Scientist: A tryptophan sits among the helices of this site on our target, a translation initiation factor from Bacteroidota.

The target sequence is: MVYSTDPDFDFSTPDEEVEELPPEAQPLRIRLDRKGRKGKEVTLVSGFVGPEGRLQELGKWLKGQCGTGGSVKEGEILLQGDHREKVLQLLLKNGYAKTRKQG

The binder, a nanobody, starts as: EVQLLESGGGLVQPGGSLRLSCAASGFTEDTAYESWVRQAPGKGPEWVSGINIDIGFLYYADSVKGRFTISRDNSKNTLYLQMNSLRAEDTAVYYCARAVLDDGGVVYYYRGQGTLVTVSS

The two are predicted to dock like this:
């Protein structure tokens, strides 16, 4: 059972600052990428709406949970390896209820 | 049997303060996300605040930032909402909600019965 405040949410920001969506409204997507990696894989988390600093902290936390290297780049979290299922469970458990795997 | 019990609501004048509590019992899984949602008469539910326990994030709707503070006492399994500078538009039934991930990988949100906050002169 999931609830949402999206219908009543009015995205209002001072000037150019992006307001962070509540966790249950974040449209996070998880995908695997092998581009130019010869069988090496990265897990990418996209769709975060909010300040870059918060995304960086979420990425740092996910790296720790997965025990892997990674970075945050251009609005996405990158984790080395295929951690799609673990990342999905971690995000769902932490209130990111709209998180889906892509593909 | 799982249960969330809100308390601390009441009648208060504008500018006043209330502290809401939400005691959780019967849950076997630790929670990682809890939140406060309110519903004013004749309106749909409105998310107010959330706490991400494992990550350490606190979240607030713009309408309450600077006036409300969410916190949690893990030893008592109790969520709090400190509400200061209350306004008439804060009048609502306040519910706490707790996210639970089951063994099948499905997230459920449990909600308590609510506690009424009335802000009126």
């Amino acid at each position: 059972m999931v609830y949402s405040t999206d219908p009543d949410f009015d995205f209002s920001t001072p000037d150019e600052e992006v307001e962070e969506l509540p966790p249950e409204a974040q449209p996070l997507r998880i995908r695997l990428d092998r581009k130019g990696r010869k069988g090496k894989e990265v897990t990418l988390v996209s769709g975060f709406v909010g300040p870059e600093g918060r995304l960086q902290e979420l990425g740092k936390w996910l790296k720790g949970q997965c025990g892997t290297g990674g970075s945050v780049k251009e609005g996405e979290i990158l984790l080395q390896g295929d951690h799609r299922e673990k990342v999905l469970q971690l995000l769902l458990k932490n209130g990111y209820a709209k998180t889906r795997k892509q593909g | 049997e799982v249960q969330l019990l809100e308390s601390g609501g009441g009648l208060v004048q504008p500018g006043g303060s209330l502290r809401l509590s939400c005691a959780a019992s019967g849950f076997t899984e630790d929670t990682a996300y809890e939140s406060w949602v309110r519903q004013a008469p004749g309106k749909g539910p409105e998310w107010v605040s959330g706490i991400n326990i494992d990550i350490g994030f606190l979240y607030y709707a713009d309408s309450v930032k600077g006036r409300f503070t969410i916190s949690r006492d893990n030893s008592k399994n109790t969520l709090y909402l400190q509400m200061n500078s209350l306004r008439a538009e804060d009048t609502a039934v306040y519910y706490c909600a707790r996210a639970v991930l089951d063994d099948g990988g499905v997230v459920y949100y449990y909600r308590g019965q609510g506690t009424l906050v009335t802000v009126s002169s």

Colleague: All structures and binding effects here are predicted from modelled interfaces, not measured. Each step alters the best binder so far, the parent sequence.

Scientist: Binder Tyr33 hydrogen-bonds to target Glu24 and touches Pro23, Asn94 and Gly95. Binder Tyr59 hydrogen-bonds to target Tyr96 and touches Glu20 and Pro23. Which way do Tyr33 to His and Tyr59 to Asn shift affinity?

Colleague: Sharply downward, in the prediction. No reliable binding pose emerges, perhaps because the shorter side chains cannot reach those partners.

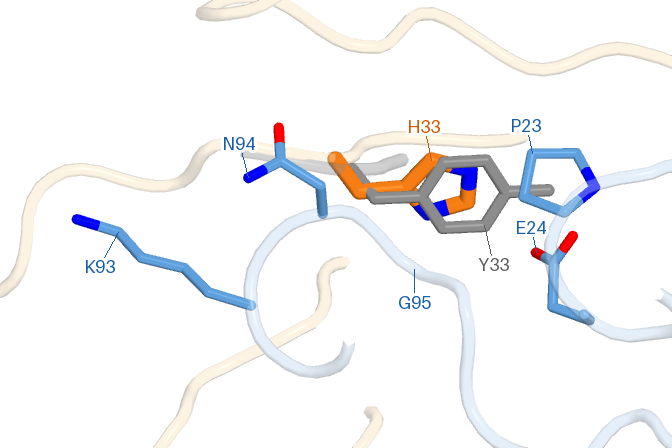
Tyr33 to His near target Pro23 and Glu24, with the old side chain gray, the new orange and target residues blue. The close-ups each come from a single predicted structure, whose polar contacts are dashed; a bond that most other predictions lack is treated as absent in the text.

Scientist: In CDR3, Leu101 touches target Gln89 and Lys93. With Tyr33 to Arg and Leu101 to Tyr, does the binder become less sticky?

Colleague: Yes, it is predicted to be less sticky. Arg33 forms a salt bridge with target Glu24, and Tyr101 hydrogen-bonds to that same glutamate. But the pose shifts, and position 33 loses target Asn94 and Gly95, so charge pairing may not replace the ring's packing.

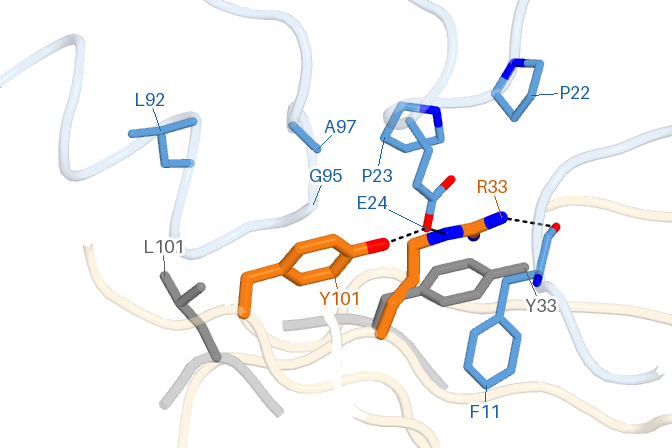
Tyr33 to Arg and Leu101 to Tyr near target Glu24 and Gly95, with the old binder overlaid on the new pose.

Scientist: Gly105 grazes target Gln89 and Leu92. Would Tyr33 to Asn with Gly105 to Thr loosen the grip?

Colleague: Yes, the modelled grip loosens. The binder's placement is uncertain, but asparagine plausibly covers too little of the surface tyrosine spans.

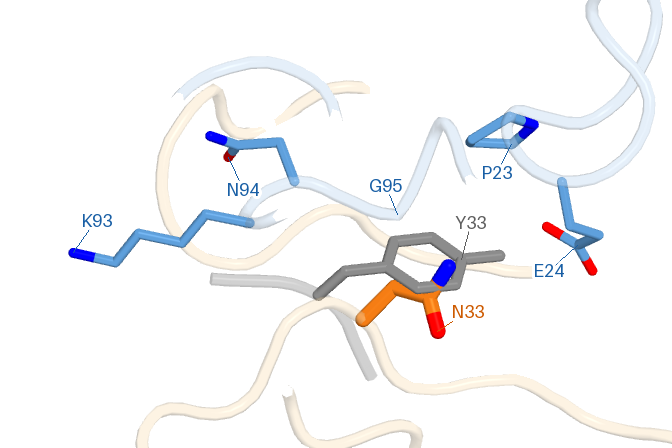
Tyr33 to Asn near target Pro23, Glu24 and Asn94.

Scientist: Ala32 rests against target Lys93 and Asn94, and Phe57, in CDR2, against target Arg54, Glu57 and Leu58. Where do Ala32 to Gln and Phe57 to Asp send affinity?

Colleague: Predicted affinity falls steeply, with no dependable pose. Aspartate removes a ring from the helix surface and may repel target Glu57.

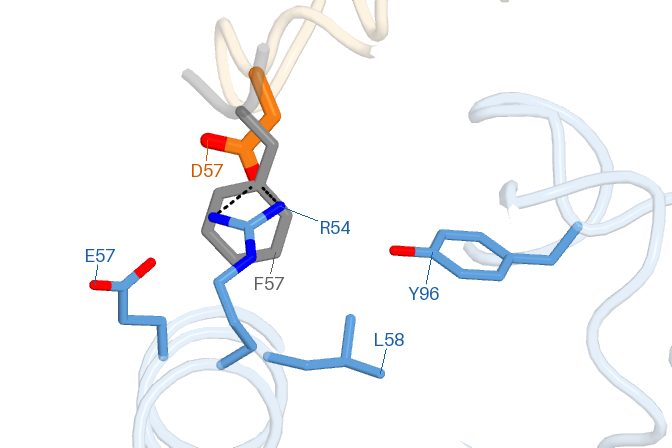
Phe57 to Asp beside target Arg54, Glu57 and Leu58.

Scientist: Binder Tyr108 has no lasting target contact. Is the variant with Tyr33 to Met and Tyr108 to Leu less sticky?

Colleague: Yes, far less, as computed. Its contacts are unresolved, though methionine offers neither a flat ring nor a hydroxyl for target Glu24.

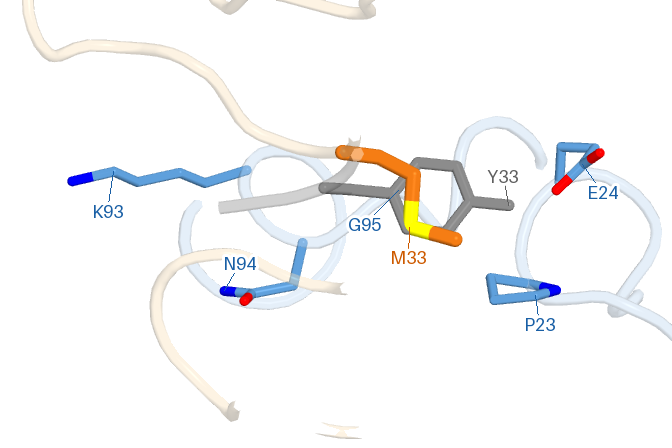
Tyr33 to Met near target Pro23, Glu24 and Gly95.

Scientist: Back at the two positions facing target Lys93 and Arg54, would Ala32 to Gly with Phe57 to Arg lose grip?

Colleague: Yes, a much looser grip is expected, and no pose is convincing. Variants with either charge at 57 fare poorly, suggesting that nonpolar packing matters there.

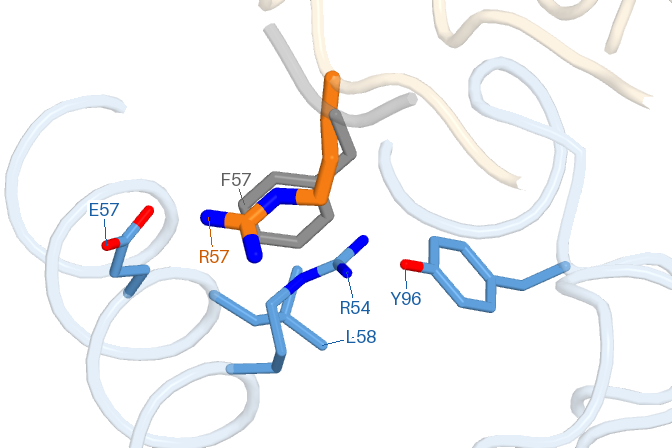
Phe57 to Arg, overlaid on the parent's pose, near target Arg54 and Glu57.

Scientist: Ile55 lies against the target's tryptophan, Trp61, and its Asn94. Which way does affinity move with Tyr33 to Phe and Ile55 to Thr?

Colleague: Far downward, the prediction says, leaving the pose unsettled. Phenylalanine lacks the hydrogen-bonding hydroxyl, and threonine offers Trp61 less nonpolar surface. Either could be responsible.

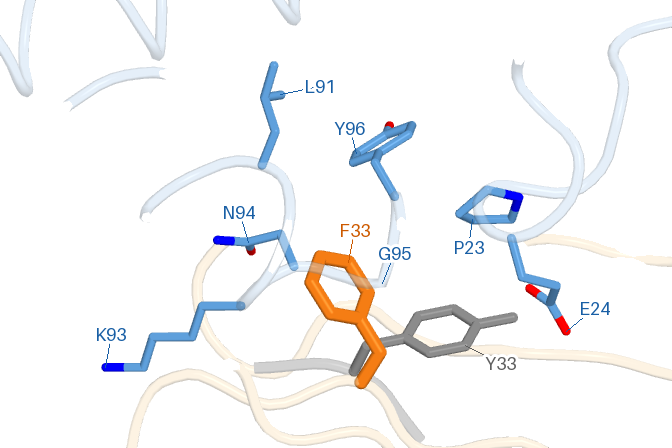
Tyr33 to Phe, overlaid on the parent's pose, near target Glu24 and Asn94.

Scientist: Tyr109 touches target Ala97. Do Ile55 to Asn and Tyr109 to Trp make the binder less sticky?

Colleague: Yes, predicted stickiness drops greatly. Without a trustworthy pose, I can only infer that polar asparagine suits target Trp61 poorly, or that the larger ring crowds its neighbours.

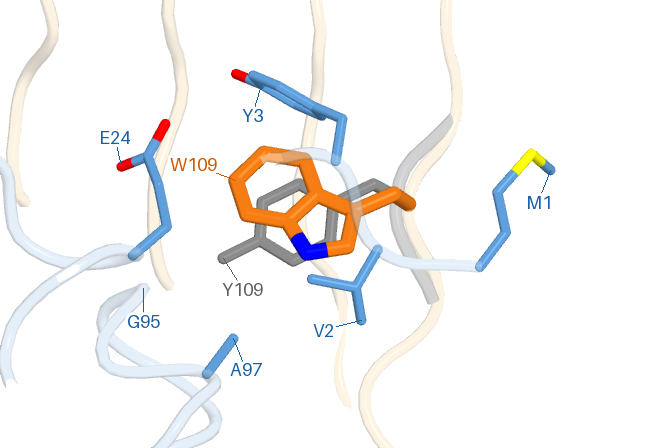
Tyr109 to Trp, overlaid on the parent's pose, near target Gly95 and Ala97.

Scientist: Would Tyr33 to Asn with Tyr109 to Asp, replacing the rings against target Gly95 and Ala97, weaken the grip?

Colleague: Yes, the computed grip is far weaker, with no clear placement. This loss exceeds that of the earlier Asn33 variant, hinting that Tyr109 contributes, although that variant also carries Thr105.

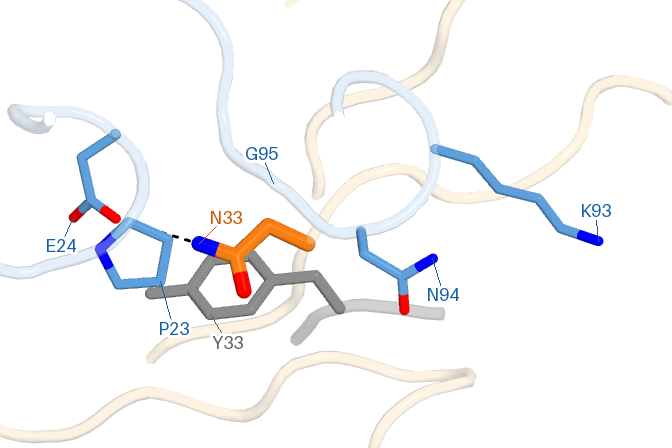
Tyr33 to Asn beside target Glu24, Asn94 and Gly95.

Scientist: Asp54 touches target Trp61. In which direction do Asp54 to Gly and Phe57 to Pro shift affinity?

Colleague: Strongly downward, by prediction. The contacts cannot be trusted, but flexible glycine and restrictive proline could reshape CDR2 while removing its packing.

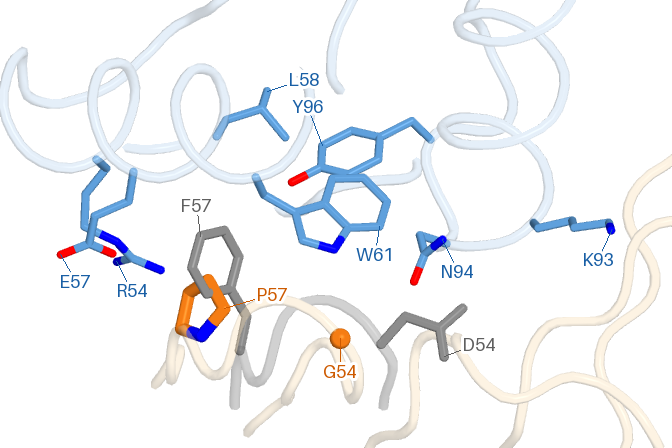
Phe57 to Pro and Asp54 to Gly near target Leu58 and Trp61.

Scientist: Asn52 hydrogen-bonds to the backbone of target Asn94. With Ala32 to Gly, Asn52 to Ser and Ile55 to Leu, is the binder less sticky?

Colleague: No, it is predicted to be stickier, and all three changes enter the parent sequence. Ser52 keeps the backbone bond, while Gly32 only brushes target Lys93. Leu55 retains target Trp61 and Asn94 and adds target Leu58. Leucine's different branching may fit this nonpolar patch better, though no change is isolated.

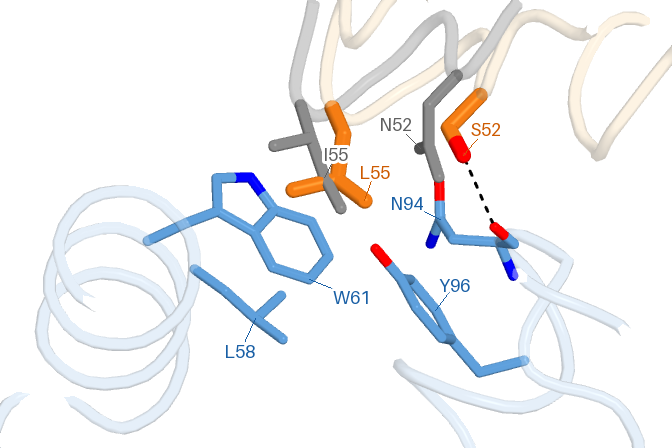
Ile55 to Leu and Asn52 to Ser near target Leu58, Trp61 and Asn94.

Scientist: Tyr59 still meets target Pro23 and Tyr96. Would Leu55 to Val with Tyr59 to Asn lose grip?

Colleague: Yes, the expected grip loosens greatly, and the pose is doubtful. Valine may fall short of target Leu58, and asparagine of target Tyr96.

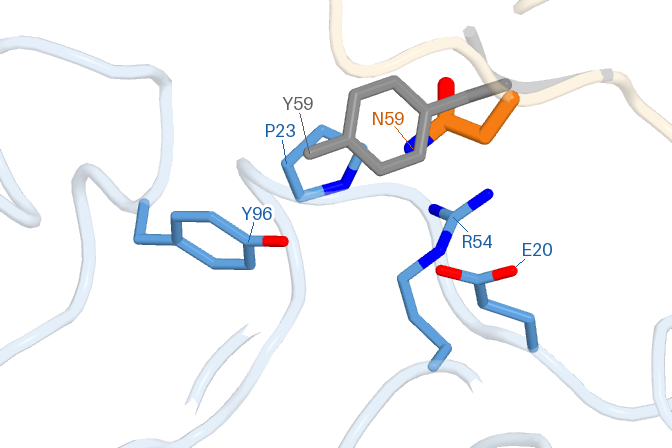
Tyr59 to Asn, overlaid on the parent's pose, near target Pro23 and Tyr96.

Scientist: Tyr33 to Arg and Tyr59 to Arg replace the hydrogen-bond partners of target Glu24 and Tyr96. Which way does affinity go?

Colleague: Modelled affinity plunges, with no credible pose. Arginine can donate hydrogen bonds, but probably cannot mimic the rings lying against target Pro23.

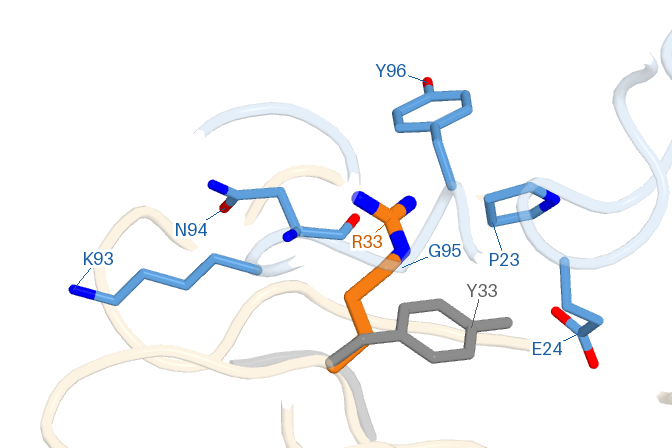
Tyr33 to Arg, overlaid on the parent's pose, near target Pro23 and Glu24.

Scientist: Phe57 still covers target Arg54, Glu57 and Leu58, and Gly105 skims target Gln89 and Leu92. Do Phe57 to Trp and Gly105 to Tyr reduce stickiness?

Colleague: Yes, the prediction is less sticky. Trp57 keeps the same partners, and Tyr105 hydrogen-bonds to target Gln89. Binder Ser52 and Asp54 gain hydrogen bonds to target Asn94, but Ser52 loses its bond to that residue's backbone. The bigger ring may nudge CDR2, though the contacts don't clearly explain the loss.

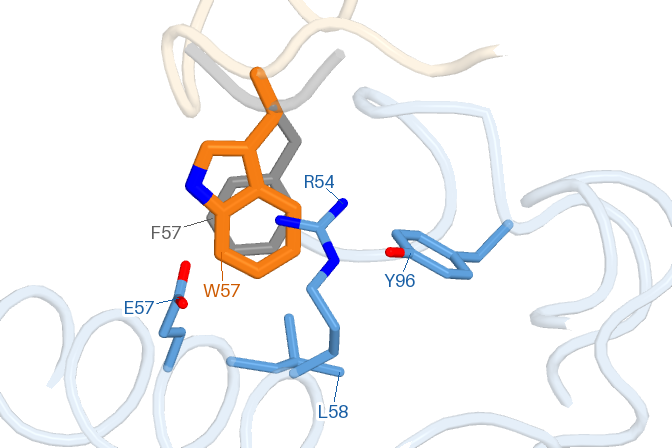
Phe57 to Trp beside target Arg54, Glu57 and Leu58.

Scientist: If Asp54 to Glu, beside target Trp61, accompanies Gly105 to Tyr instead, does the binder lose grip?

Colleague: No, its predicted grip tightens, and both changes join the parent sequence. Glu54 forms a salt bridge with target Lys93. Tyr105 hydrogen-bonds to target Glu85 and lies along Leu88, Gln89 and Leu92 of that helix. Binder Val107 gains target Ala97, while Leu101 loses target Gln89. Glutamate's longer reach and the ring's added coverage may both help.

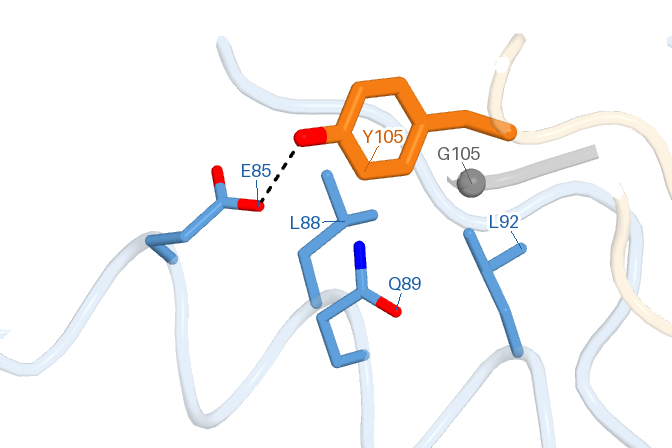
Gly105 to Tyr near target Glu85, Leu88, Gln89 and Leu92, with the old binder overlaid on the new pose.

Scientist: Gly32 brushes target Lys93 and Asn94, Ser52 holds that asparagine's backbone, and Tyr59 meets target Glu20, Pro23, Arg54 and Tyr96. Where do Gly32 to Glu, Ser52 to Met and Tyr59 to Val take affinity?

Colleague: Steeply downward, as computed, with no reliable placement. Methionine and valine lack the hydroxyls that likely make the hydrogen bonds, and extra bulk may crowd target Asn94.

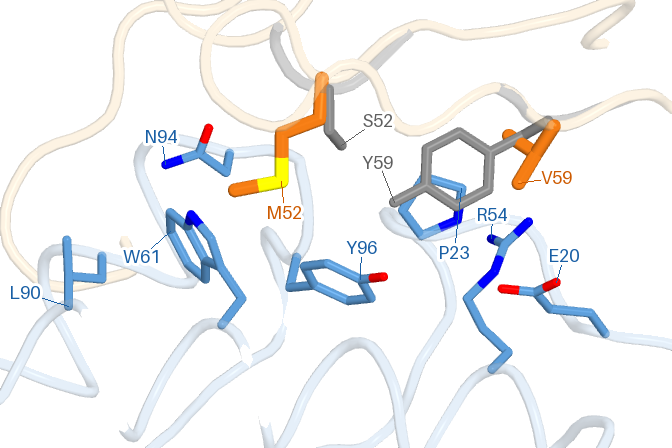
Tyr59 to Val and Ser52 to Met, overlaid on the parent's pose, near target Asn94 and Tyr96.

Scientist: Neither Ala99 nor Val106, in CDR3, touches the target consistently. With Ala99 to Leu and Val106 to Thr, is the binder less sticky?

Colleague: No, it is expected to be stickier, so both changes are kept. Leu99 reaches target Lys93, while Thr106 still has no steady partner. Binder Leu55 picks up target Leu58 again and releases Asn94. Packing against lysine's hydrocarbon stem is a plausible reason, though threonine could contribute indirectly.

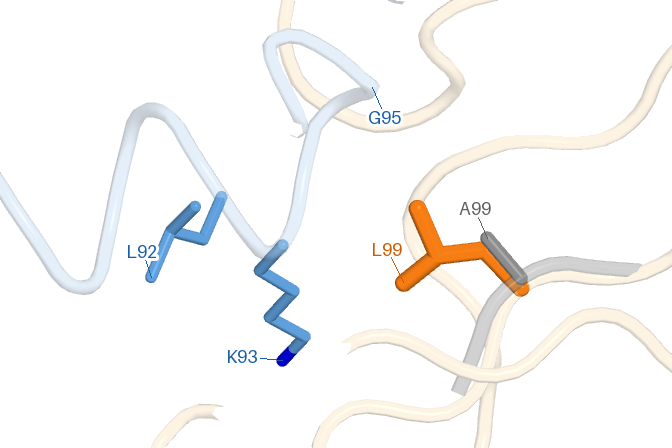
Ala99 to Leu near target Leu92, Lys93 and Gly95.

Scientist: Which design is best overall?

Colleague: The one from that step, with a confidently modelled interface and far better predicted binding than the start. It carries Gly32, Ser52, Glu54, Leu55, Leu99, Tyr105 and Thr106.

Its sequence is: EVQLLESGGGLVQPGGSLRLSCAASGFTEDTGYESWVRQAPGKGPEWVSGISIELGFLYYADSVKGRFTISRDNSKNTLYLQMNSLRAEDTAVYYCARLVLDDGYTVYYYRGQGTLVTVSS

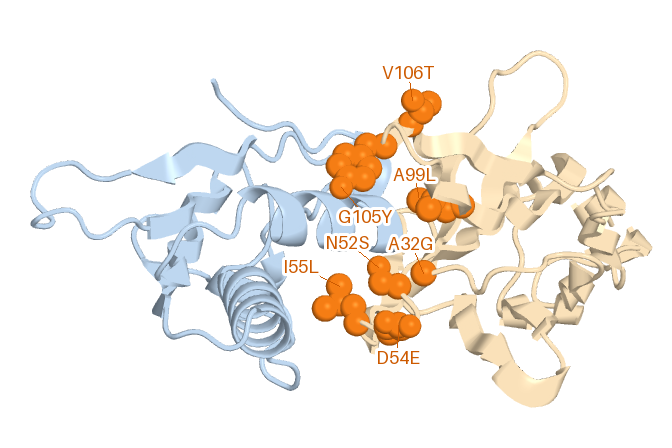
The final complex, with the target pale blue, the binder pale orange and side chains that differ from the start as orange spheres.

Scientist: So what does this target want from a binder?

Colleague: The predictions favor tyrosines at binder positions 33 and 59, resting on target Pro23 and hydrogen-bonding to Glu24 and Tyr96, with framework Trp47 against the same proline-bearing loop. In CDR2, they favor a small hydrogen-bond donor at 52 for the backbone of target Asn94, leucine at 55 against target Leu58 and Trp61, and phenylalanine at 57 across target Arg54, Glu57 and Leu58.

In CDR3, they favor nonpolar coverage of target Leu88, Leu92, Lys93 and Ala97, supplied by binder Leu99, Leu101, Tyr105 and Val107. The binder's Glu54 salt bridge and Tyr105 hydrogen bond don't appear in the final interface, so they look less dependable.

Since the changes come in groups, individual preferences remain inferences. Still, the predictions favor avoiding replacements for Tyr33 or Tyr59, polar or shorter side chains at 55, and charge, proline or extra bulk at 57.